A binder to this site on the UPF0237 protein PAE3582 has to cover a chemically mixed surface. Its strands set hydrophobic side chains among serine, threonine and glutamine, and a neighboring helical stretch adds isoleucine, phenylalanine and methionine. Burying the nonpolar groups is generally favorable, but any polar group covered along with them gives up water and needs a new partner.

Target sequence: MELAVVSVLGADRVGIVAGISSVLAKHNVNIVDISQTVVQNIFSMVMIVDISKADVDISQLRRELEEEGKRLGVMVAVYHIDVFKYMQRI

The binder is a 118-residue nanobody with the starting sequence: EVQLVESGGGLVQPGRSLTLSCAASGFTSGVLWMGWYRQAPGKQRELVAAIQGGNTMYADSVKGRFTISRDNAKNSIYLQMNSLRPEDTALYYCAALVLRGNPSPKYWGQGTQVTVSS

Co-folded model of the target and the binder:
């Protein structure tokens, strides 16, 4: 299992989750976990996704998710989970 | 445990500048985004500025006047506030979303007061 993190932040509007999930589904990326919140019209969502069977590499997936984010008016960041394995603080 | 400590608030005259700092510690997982919120008396907390992966977002009311920045070496974010107005008076909070389980927790600092008055 190869995991990535999709982090979304921006103005809350209809269709954010649907749009992001559609790009993931197009590339055979399974959503393992999802967490979201809305505070004062600001949408924040974190998805843990399985890219082990994706038909594109993480760089291409990131580009398409960022493009979809632009259409939806939100910031999207995509990280391979390994980025977080070595970032520990006291 | 993630801890967020704000500093730099104070009383300033309209038109002056102030820089807020937020020092973050205790990262056992990666921070996904950080930002500044503010809450004036009797009003709801609102997002002022956020930074995620090199991209920034600002409330319309502060665009062109406020700048968020991040220093990864110091695990800190800053809010440069120029051309301050009385309506910027509020308690300013640092916030962070950290990758940690489900749901991923959002952390808040204690806040630093900014008062803009003659």
């Amino acid at each position: 299992m190869e995991l990535a993190v999709v982090s979304v932040l921006g103005a809350d509007r209809v269709g954010i989750v649907a749009g992001i999930s559609s790009v993931l589904a197009k590339h055979n990326v399974n959503i393992v976990d999802i967490s979201q919140t809305v505070v004062q019209n600001i949408f924040s969502m974190v998805m843990i996704v399985d890219i082990s069977k994706a038909d594109v590499d993480i760089s291409q997936l990131r580009r398409e998710l960022e493009e979809e984010g632009k259409r939806l008016g939100v910031m999207v960041a995509v990280y391979h989970i390994d980025v977080f394995k070595y970032m520990q603080r006291i | 445990e993630v801890q967020l400590v704000e500093s730099g608030g104070g009383l300033v005259q309209p038109g002056r500048s102030l820089t807020l700092s937020c020092a973050a510690s205790g990262f056992t997982s990666g921070v996904l985004w950080m930002g500044w919120y503010r809450q004036a008396p009797g009003k709801q907390r609102e997002l002022v500025a956020a930074i995620q992966g090199g991209n920034t977002m600002y409330a319309d009311s502060v665009k062109g006047r406020f700048t968020i920045s991040r220093d990864n070496a110091k695990n800190s974010i800053y809010l440069q506030m120029n051309s301050l107005r009385p309506e910027d008076t509020a308690l300013y909070y640092c916030a962070a979303l950290v990758l940690r389980g489900n749901p991923s927790p959002k952390y808040w600092g204690q806040g630093t007061q900014v008062t803009v008055s003659s």

Residues are numbered sequentially along each chain, not by an antibody scheme. All structures are computed, and every statement about binding is a prediction from the modeled interface, not a measurement. Each variant is built on and compared with the working design, the best one up to that point.

The first variant carries F27I in CDR1, where the phenylalanine only grazes target M87. Predicted binding is essentially unchanged, and the starting sequence remains the working design. The isoleucine makes no persistent contact, which suggests that the ring contributes little at this edge of the interface.

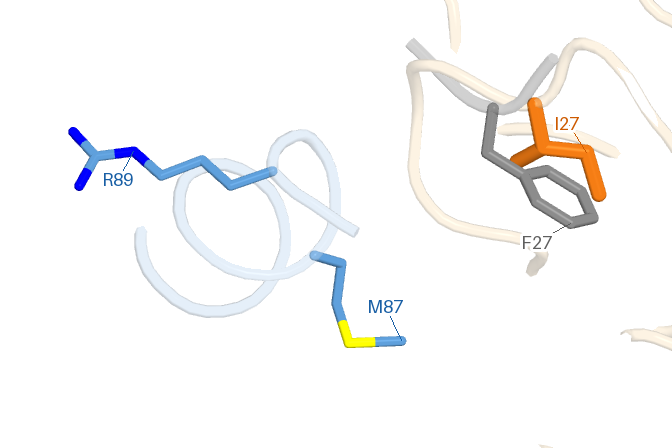
F27I is shown near target M87 and R89, with the old side chain in gray, the new one in orange and target residues in blue. Only one of the repeated predictions is pictured each time, with dashes for its possible hydrogen bonds; the text goes by what most predictions agree on, which may be fewer bonds.

In CDR3, L99T replaces a leucine that rests against target F84. Predicted affinity falls, and the leucine stays. The variant cannot be placed reliably on the target, so its contacts are unknown. A shorter side chain bearing a hydroxyl is probably a poor partner for this hydrophobic patch.

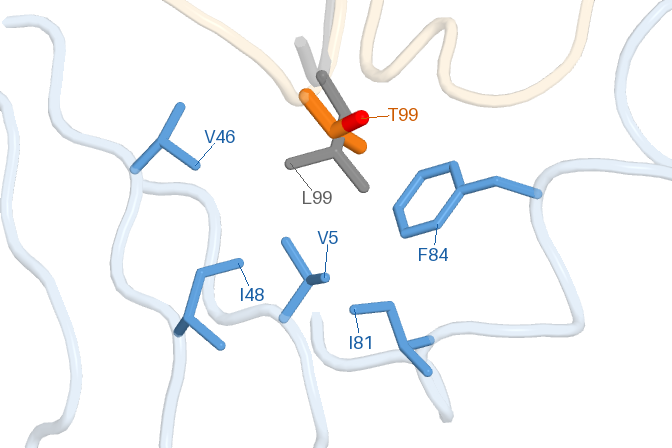
L99T is shown with target V5, V46, I48, I81 and F84.

N102L, also in CDR3, replaces an asparagine that hydrogen-bonds to target D33. The change is predicted to boost binding greatly, and it enters the working design. The leucine lies against target D33, I34, S35, V46 and I48. Elsewhere, binder M57 gains contact with target L9, while binder W33 loses its hydrogen bond to target S44. The lost polar bonds may do little more than repay the cost of shedding water, whereas the leucine buries nonpolar surface.

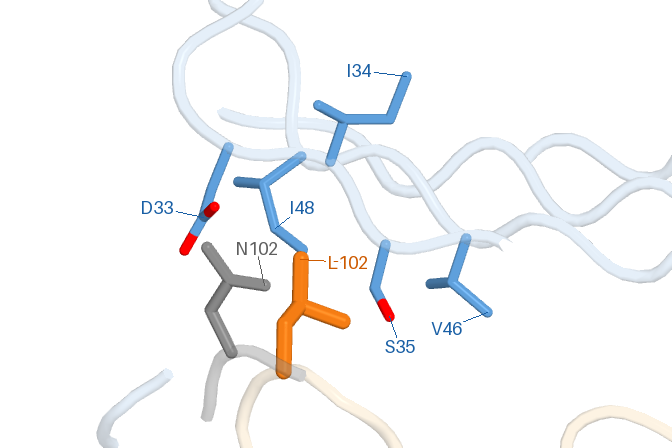
N102L is shown with target D33, I34, S35, V46 and I48.

S29L enlarges a CDR1 serine that has only a glancing contact with target V83. Predicted binding is much weaker, and the change is dropped. The leucine reaches target M87 and Q88, and binder W33 recovers its bond to target S44, but binder Q52 loses its packing against target M75. Added bulk at the rim may shift the nanobody enough to spoil the fit at the center.

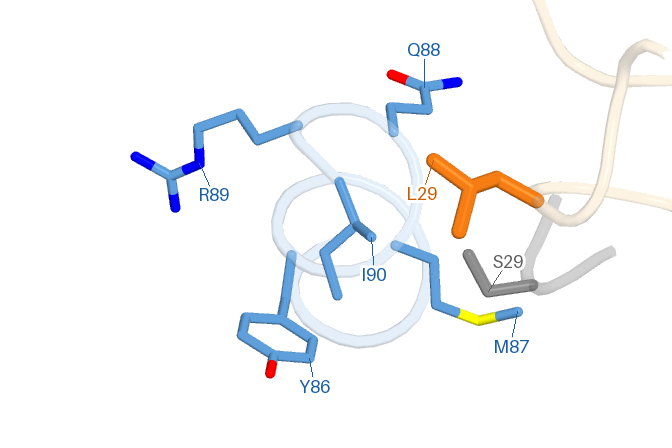
S29L is shown with target Y86, M87, Q88, R89 and I90.

G101V adds a branched side chain to a CDR3 glycine that brushes target I90. Predicted affinity falls sharply, so G101 is retained. No dependable model of the complex emerges. Glycine allows backbone angles that valine disfavors, and the loop may need that freedom or simply lack room.

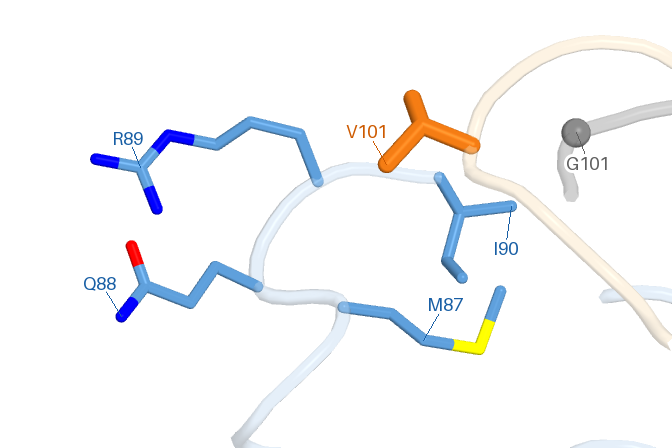
The G101V variant is laid onto the earlier design's pose, with target M87, Q88, R89 and I90.

L99I substitutes an isomer for the CDR3 leucine, which in the working design now contacts target V5, F84 and M87. This is predicted to diminish binding greatly and is not kept. The binding geometry becomes uncertain. Isoleucine preserves hydrophobicity but, like threonine, branches next to the backbone, so shape appears to matter here as well as chemistry.

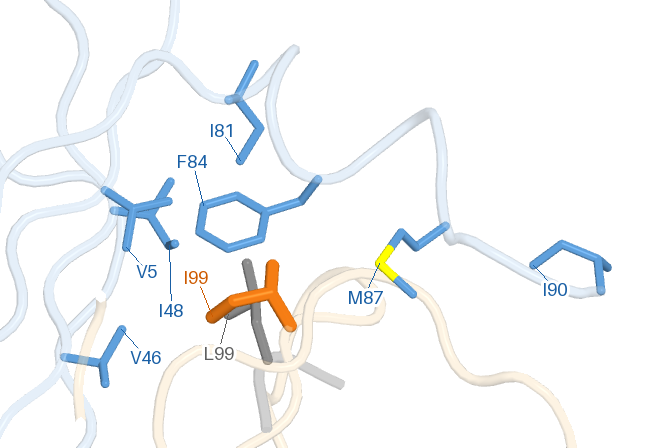
L99I is shown with target V5, V46, I48, I81, F84, M87 and I90.

In CDR2, A50G removes a methyl group that lightly touches target L9 and M75. The variant has far weaker predicted binding, and the alanine remains. With no trustworthy placement, there are no new contacts to interpret. The methyl may fill a small gap, or glycine may loosen the strand that supports CDR2.

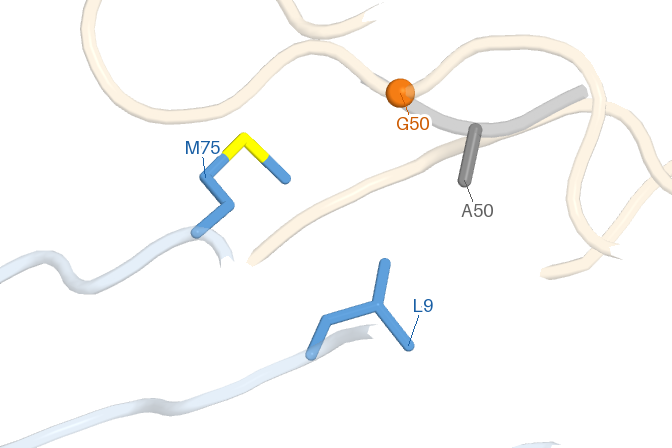
A50G is shown with target L9 and M75.

Q52V replaces a CDR2 glutamine that hydrogen-bonds to the backbone and side chain of target S7 and lies against S7, M75 and A77. A large fall in predicted affinity follows, and Q52 stays. The model settles on no reliable arrangement. Valine has neither the reach nor the amide of glutamine, so it probably leaves the polar groups of target S7 without a partner.

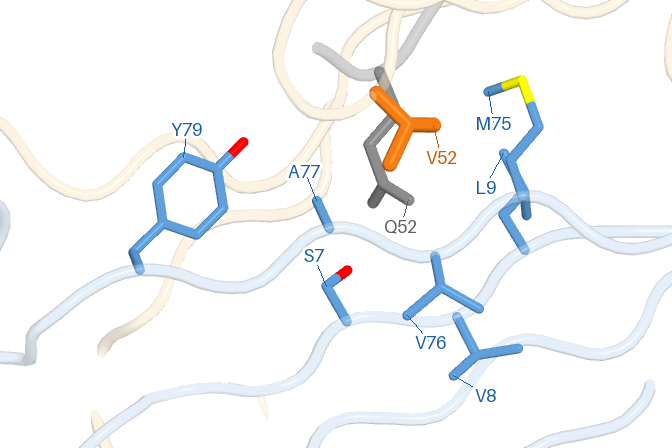
Q52V is shown with target S7, V8, L9, M75, V76, A77 and Y79.

A50L puts a larger hydrophobic residue where the CDR2 alanine just reaches target L9 and M75. Binding is predicted to be much weaker, and the change is set aside. The position of the nanobody is poorly defined. Although leucine matches these neighbors chemically, the space between them and the binder may be too tight for it.

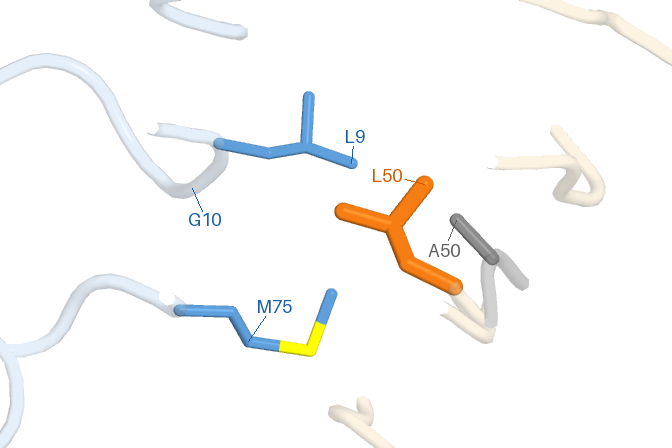
A50L is shown with target L9, G10 and M75.

L32W changes a CDR1 leucine nestled among target S7, V46, Y79 and F84. Predicted affinity drops steeply, leaving L32 in place. The complex cannot be modeled with confidence. A plausible reason is that leucine already fills this hollow, and a rigid indole would hold the surfaces apart despite the aromatic partners nearby.

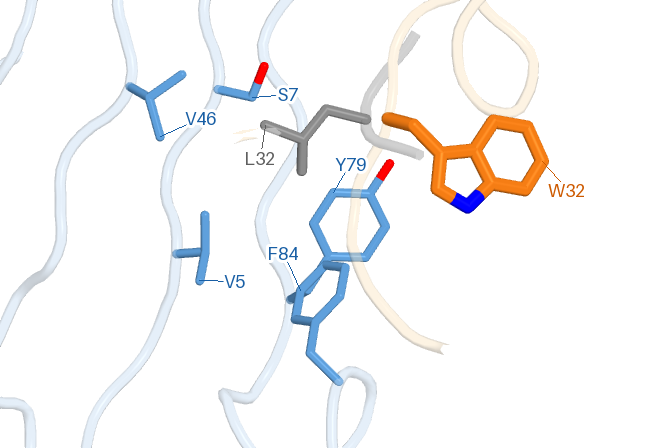
The L32W variant is laid onto the earlier design's pose, with target V5, S7, V46, Y79 and F84.

At the adjacent CDR1 position, W33V replaces a tryptophan that leans on target L9. The change is predicted to diminish binding severely and is not carried forward. No clear binding mode results. Valine is hydrophobic too, but it is probably too short to cover target L9 or to brace the surrounding binder loops as the indole can.

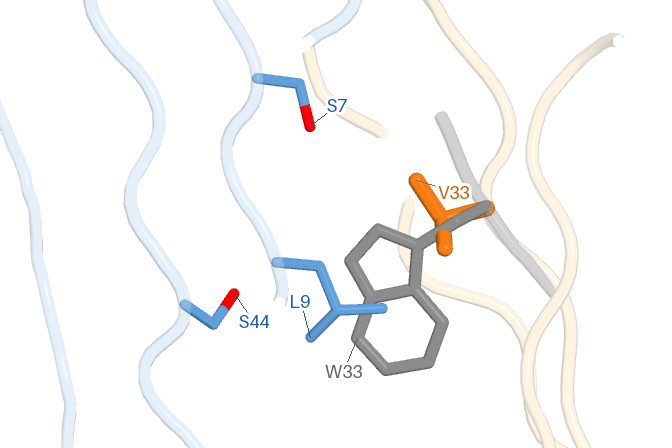
The W33V variant is laid onto the earlier design's pose, with target S7, L9 and S44.

P103L replaces a CDR3 proline in marginal contact with target S35. Predicted binding is weaker, and the proline is kept. The new leucine finds no lasting partner, and binder L102 loses target D33, I34 and S35. Binder S104 now meets target V46 and binder W33 bonds to target S44, evidently without making up the difference. The proline ring likely helps set the path of the loop.

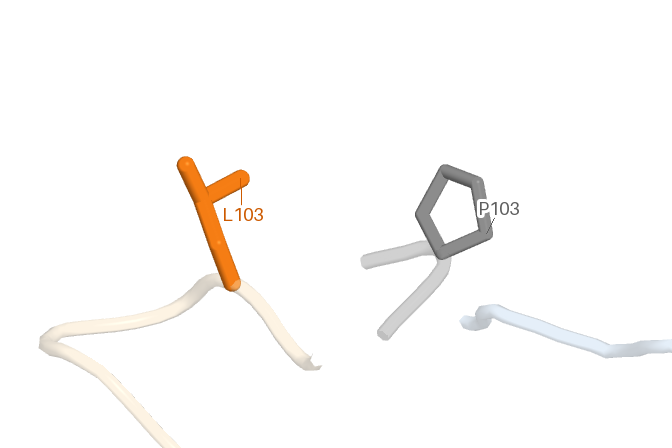
P103L is shown with the old binder laid onto the new pose and no target residue close enough to be drawn.

R100P alters a CDR3 arginine that has no sustained contact with the target. Predicted affinity falls by a wide margin, so R100 remains. The proline makes no stable contact either, and binder L102 again comes away from target D33, I34 and S35. The effect is probably indirect, with proline restricting the backbone and displacing its neighbors.

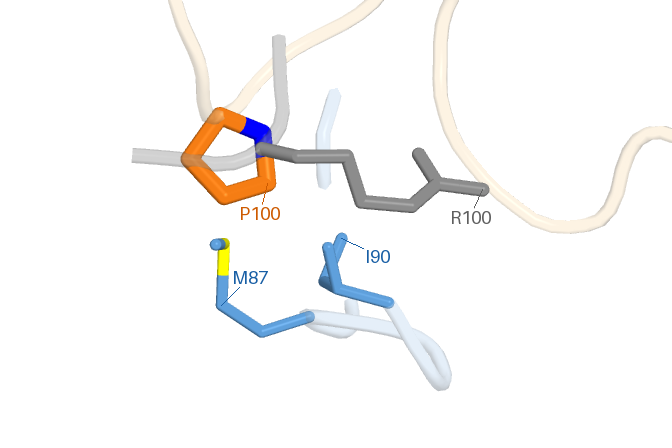
R100P is shown with target M87 and I90.

A50W introduces an indole at the CDR2 alanine that skims target L9 and M75. Predicted binding is far weaker, and the working design is unchanged. The variant has no well-defined position on the target. Since glycine, leucine and tryptophan all fare badly here, the simplest inference is a space that suits a methyl group and little more.

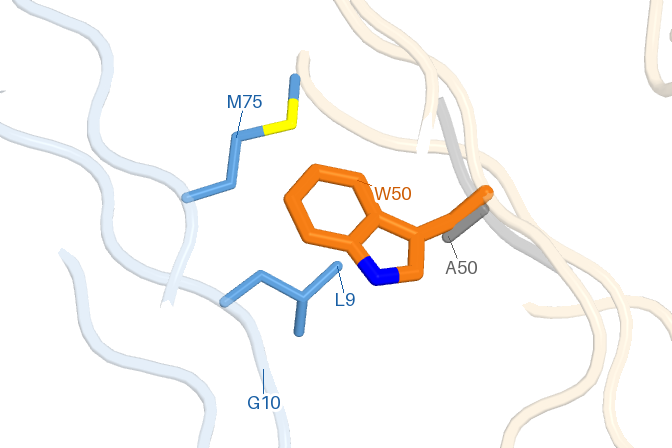
A50W is shown with target L9, G10 and M75.

L102G removes the CDR3 side chain that lies across target D33, I34, S35, V46 and I48. Predicted affinity rises sharply, and this variant becomes the working design. The glycine itself only brushes target S35, but binder P103 now sits against target S35 and Q36, and binder L32 gains target V5. Glycine may let the loop bend so that other residues seat better. Both leucine and glycine improve on asparagine, so part of the earlier gain may come from removing the amide and not from the leucine's own contacts.

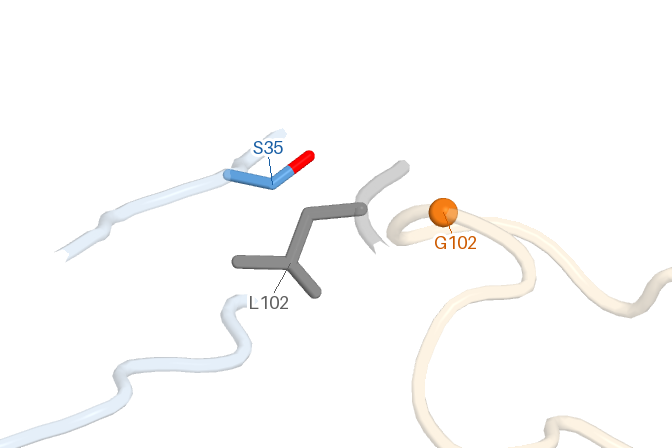
L102G is shown with target S35, the old binder laid onto the new pose.

G30D places a carboxylate at a CDR1 glycine on the fringe of target F84. The change is predicted to diminish binding and is not adopted. The aspartate likewise only grazes F84, while binder P103 gains contact with target S44 and binder Q52 loses its packing against target S7. A charge beside a nonpolar patch, or the loss of glycine's flexibility, could be responsible, but the contacts do not say which.

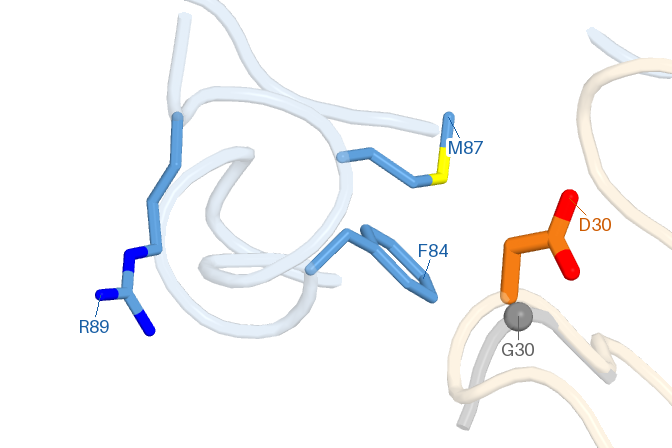
G30D is shown with target F84, M87 and R89.

L99G removes the side chain of the CDR3 leucine, which now rests on target V5 and F84. Predicted binding is much weaker, and L99 is retained. The glycine makes only faint contact with target V46. Binder S29 and Q52 lose their packing against target M87 and S7, respectively, although binder P103 gains target S44. The likely cause is a gap over the hydrophobic patch, in keeping with the poor showing of threonine and isoleucine, neither of which reproduces leucine's shape.

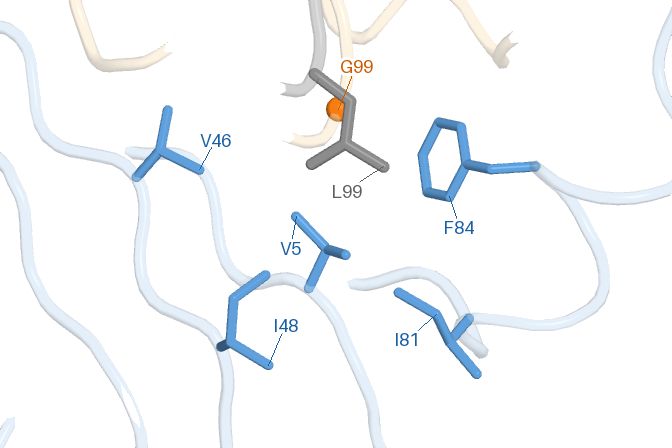
L99G is shown with target V5, V46, I48, I81 and F84.

The best design overall differs from the start only by N102G, reached through N102L and then L102G. Its predicted binding is far stronger than that of the starting nanobody, and its interface is modeled with confidence.

Final sequence: EVQLVESGGGLVQPGRSLTLSCAASGFTSGVLWMGWYRQAPGKQRELVAAIQGGNTMYADSVKGRFTISRDNAKNSIYLQMNSLRPEDTALYYCAALVLRGGPSPKYWGQGTQVTVSS

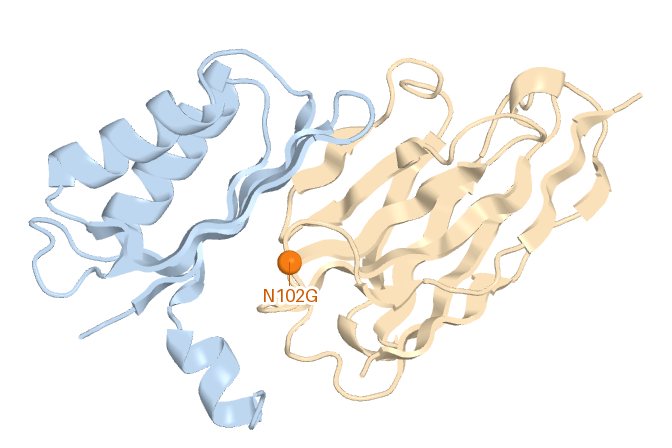
The whole final complex is shown with the target in pale blue, the binder in pale orange and the site of N102G as orange spheres.

The predictions favor a binder that covers the target's nonpolar surface with closely fitted side chains. Binder L32 lies against target V5, V46, Y79 and F84, and binder L99 shares V5 and F84. Leucine is preferred to every alternative tried at these positions. Nearby, the large ring of binder W33 covers target L9, with a small alanine at binder position 50. The main polar anchor appears to be binder Q52, whose long amide side chain bonds to target S7. The modeled interface also includes binder N55 on target M75, binder M57 on target L9, G10 and M75, and framework residues Q44 and L47 on target Q40 and I42, respectively, though no variant tests them.

In CDR3, the predictions seem to reward backbone shape: glycine at 101 and 102, followed by a proline at 103 that lies along target S35, Q36 and T37 and forms a backbone hydrogen bond to target S44. A hydrogen bond to target D33 appears dispensable. On the binder, the predictions disfavor added bulk at 29, 32, 50 and 101, smaller side chains at 33, 50, 52 and 99, branching next to the backbone at 99, aspartate at 30 and proline at 100. Extra contacts at one residue are a poor guide to predicted affinity unless the rest of the interface stays seated.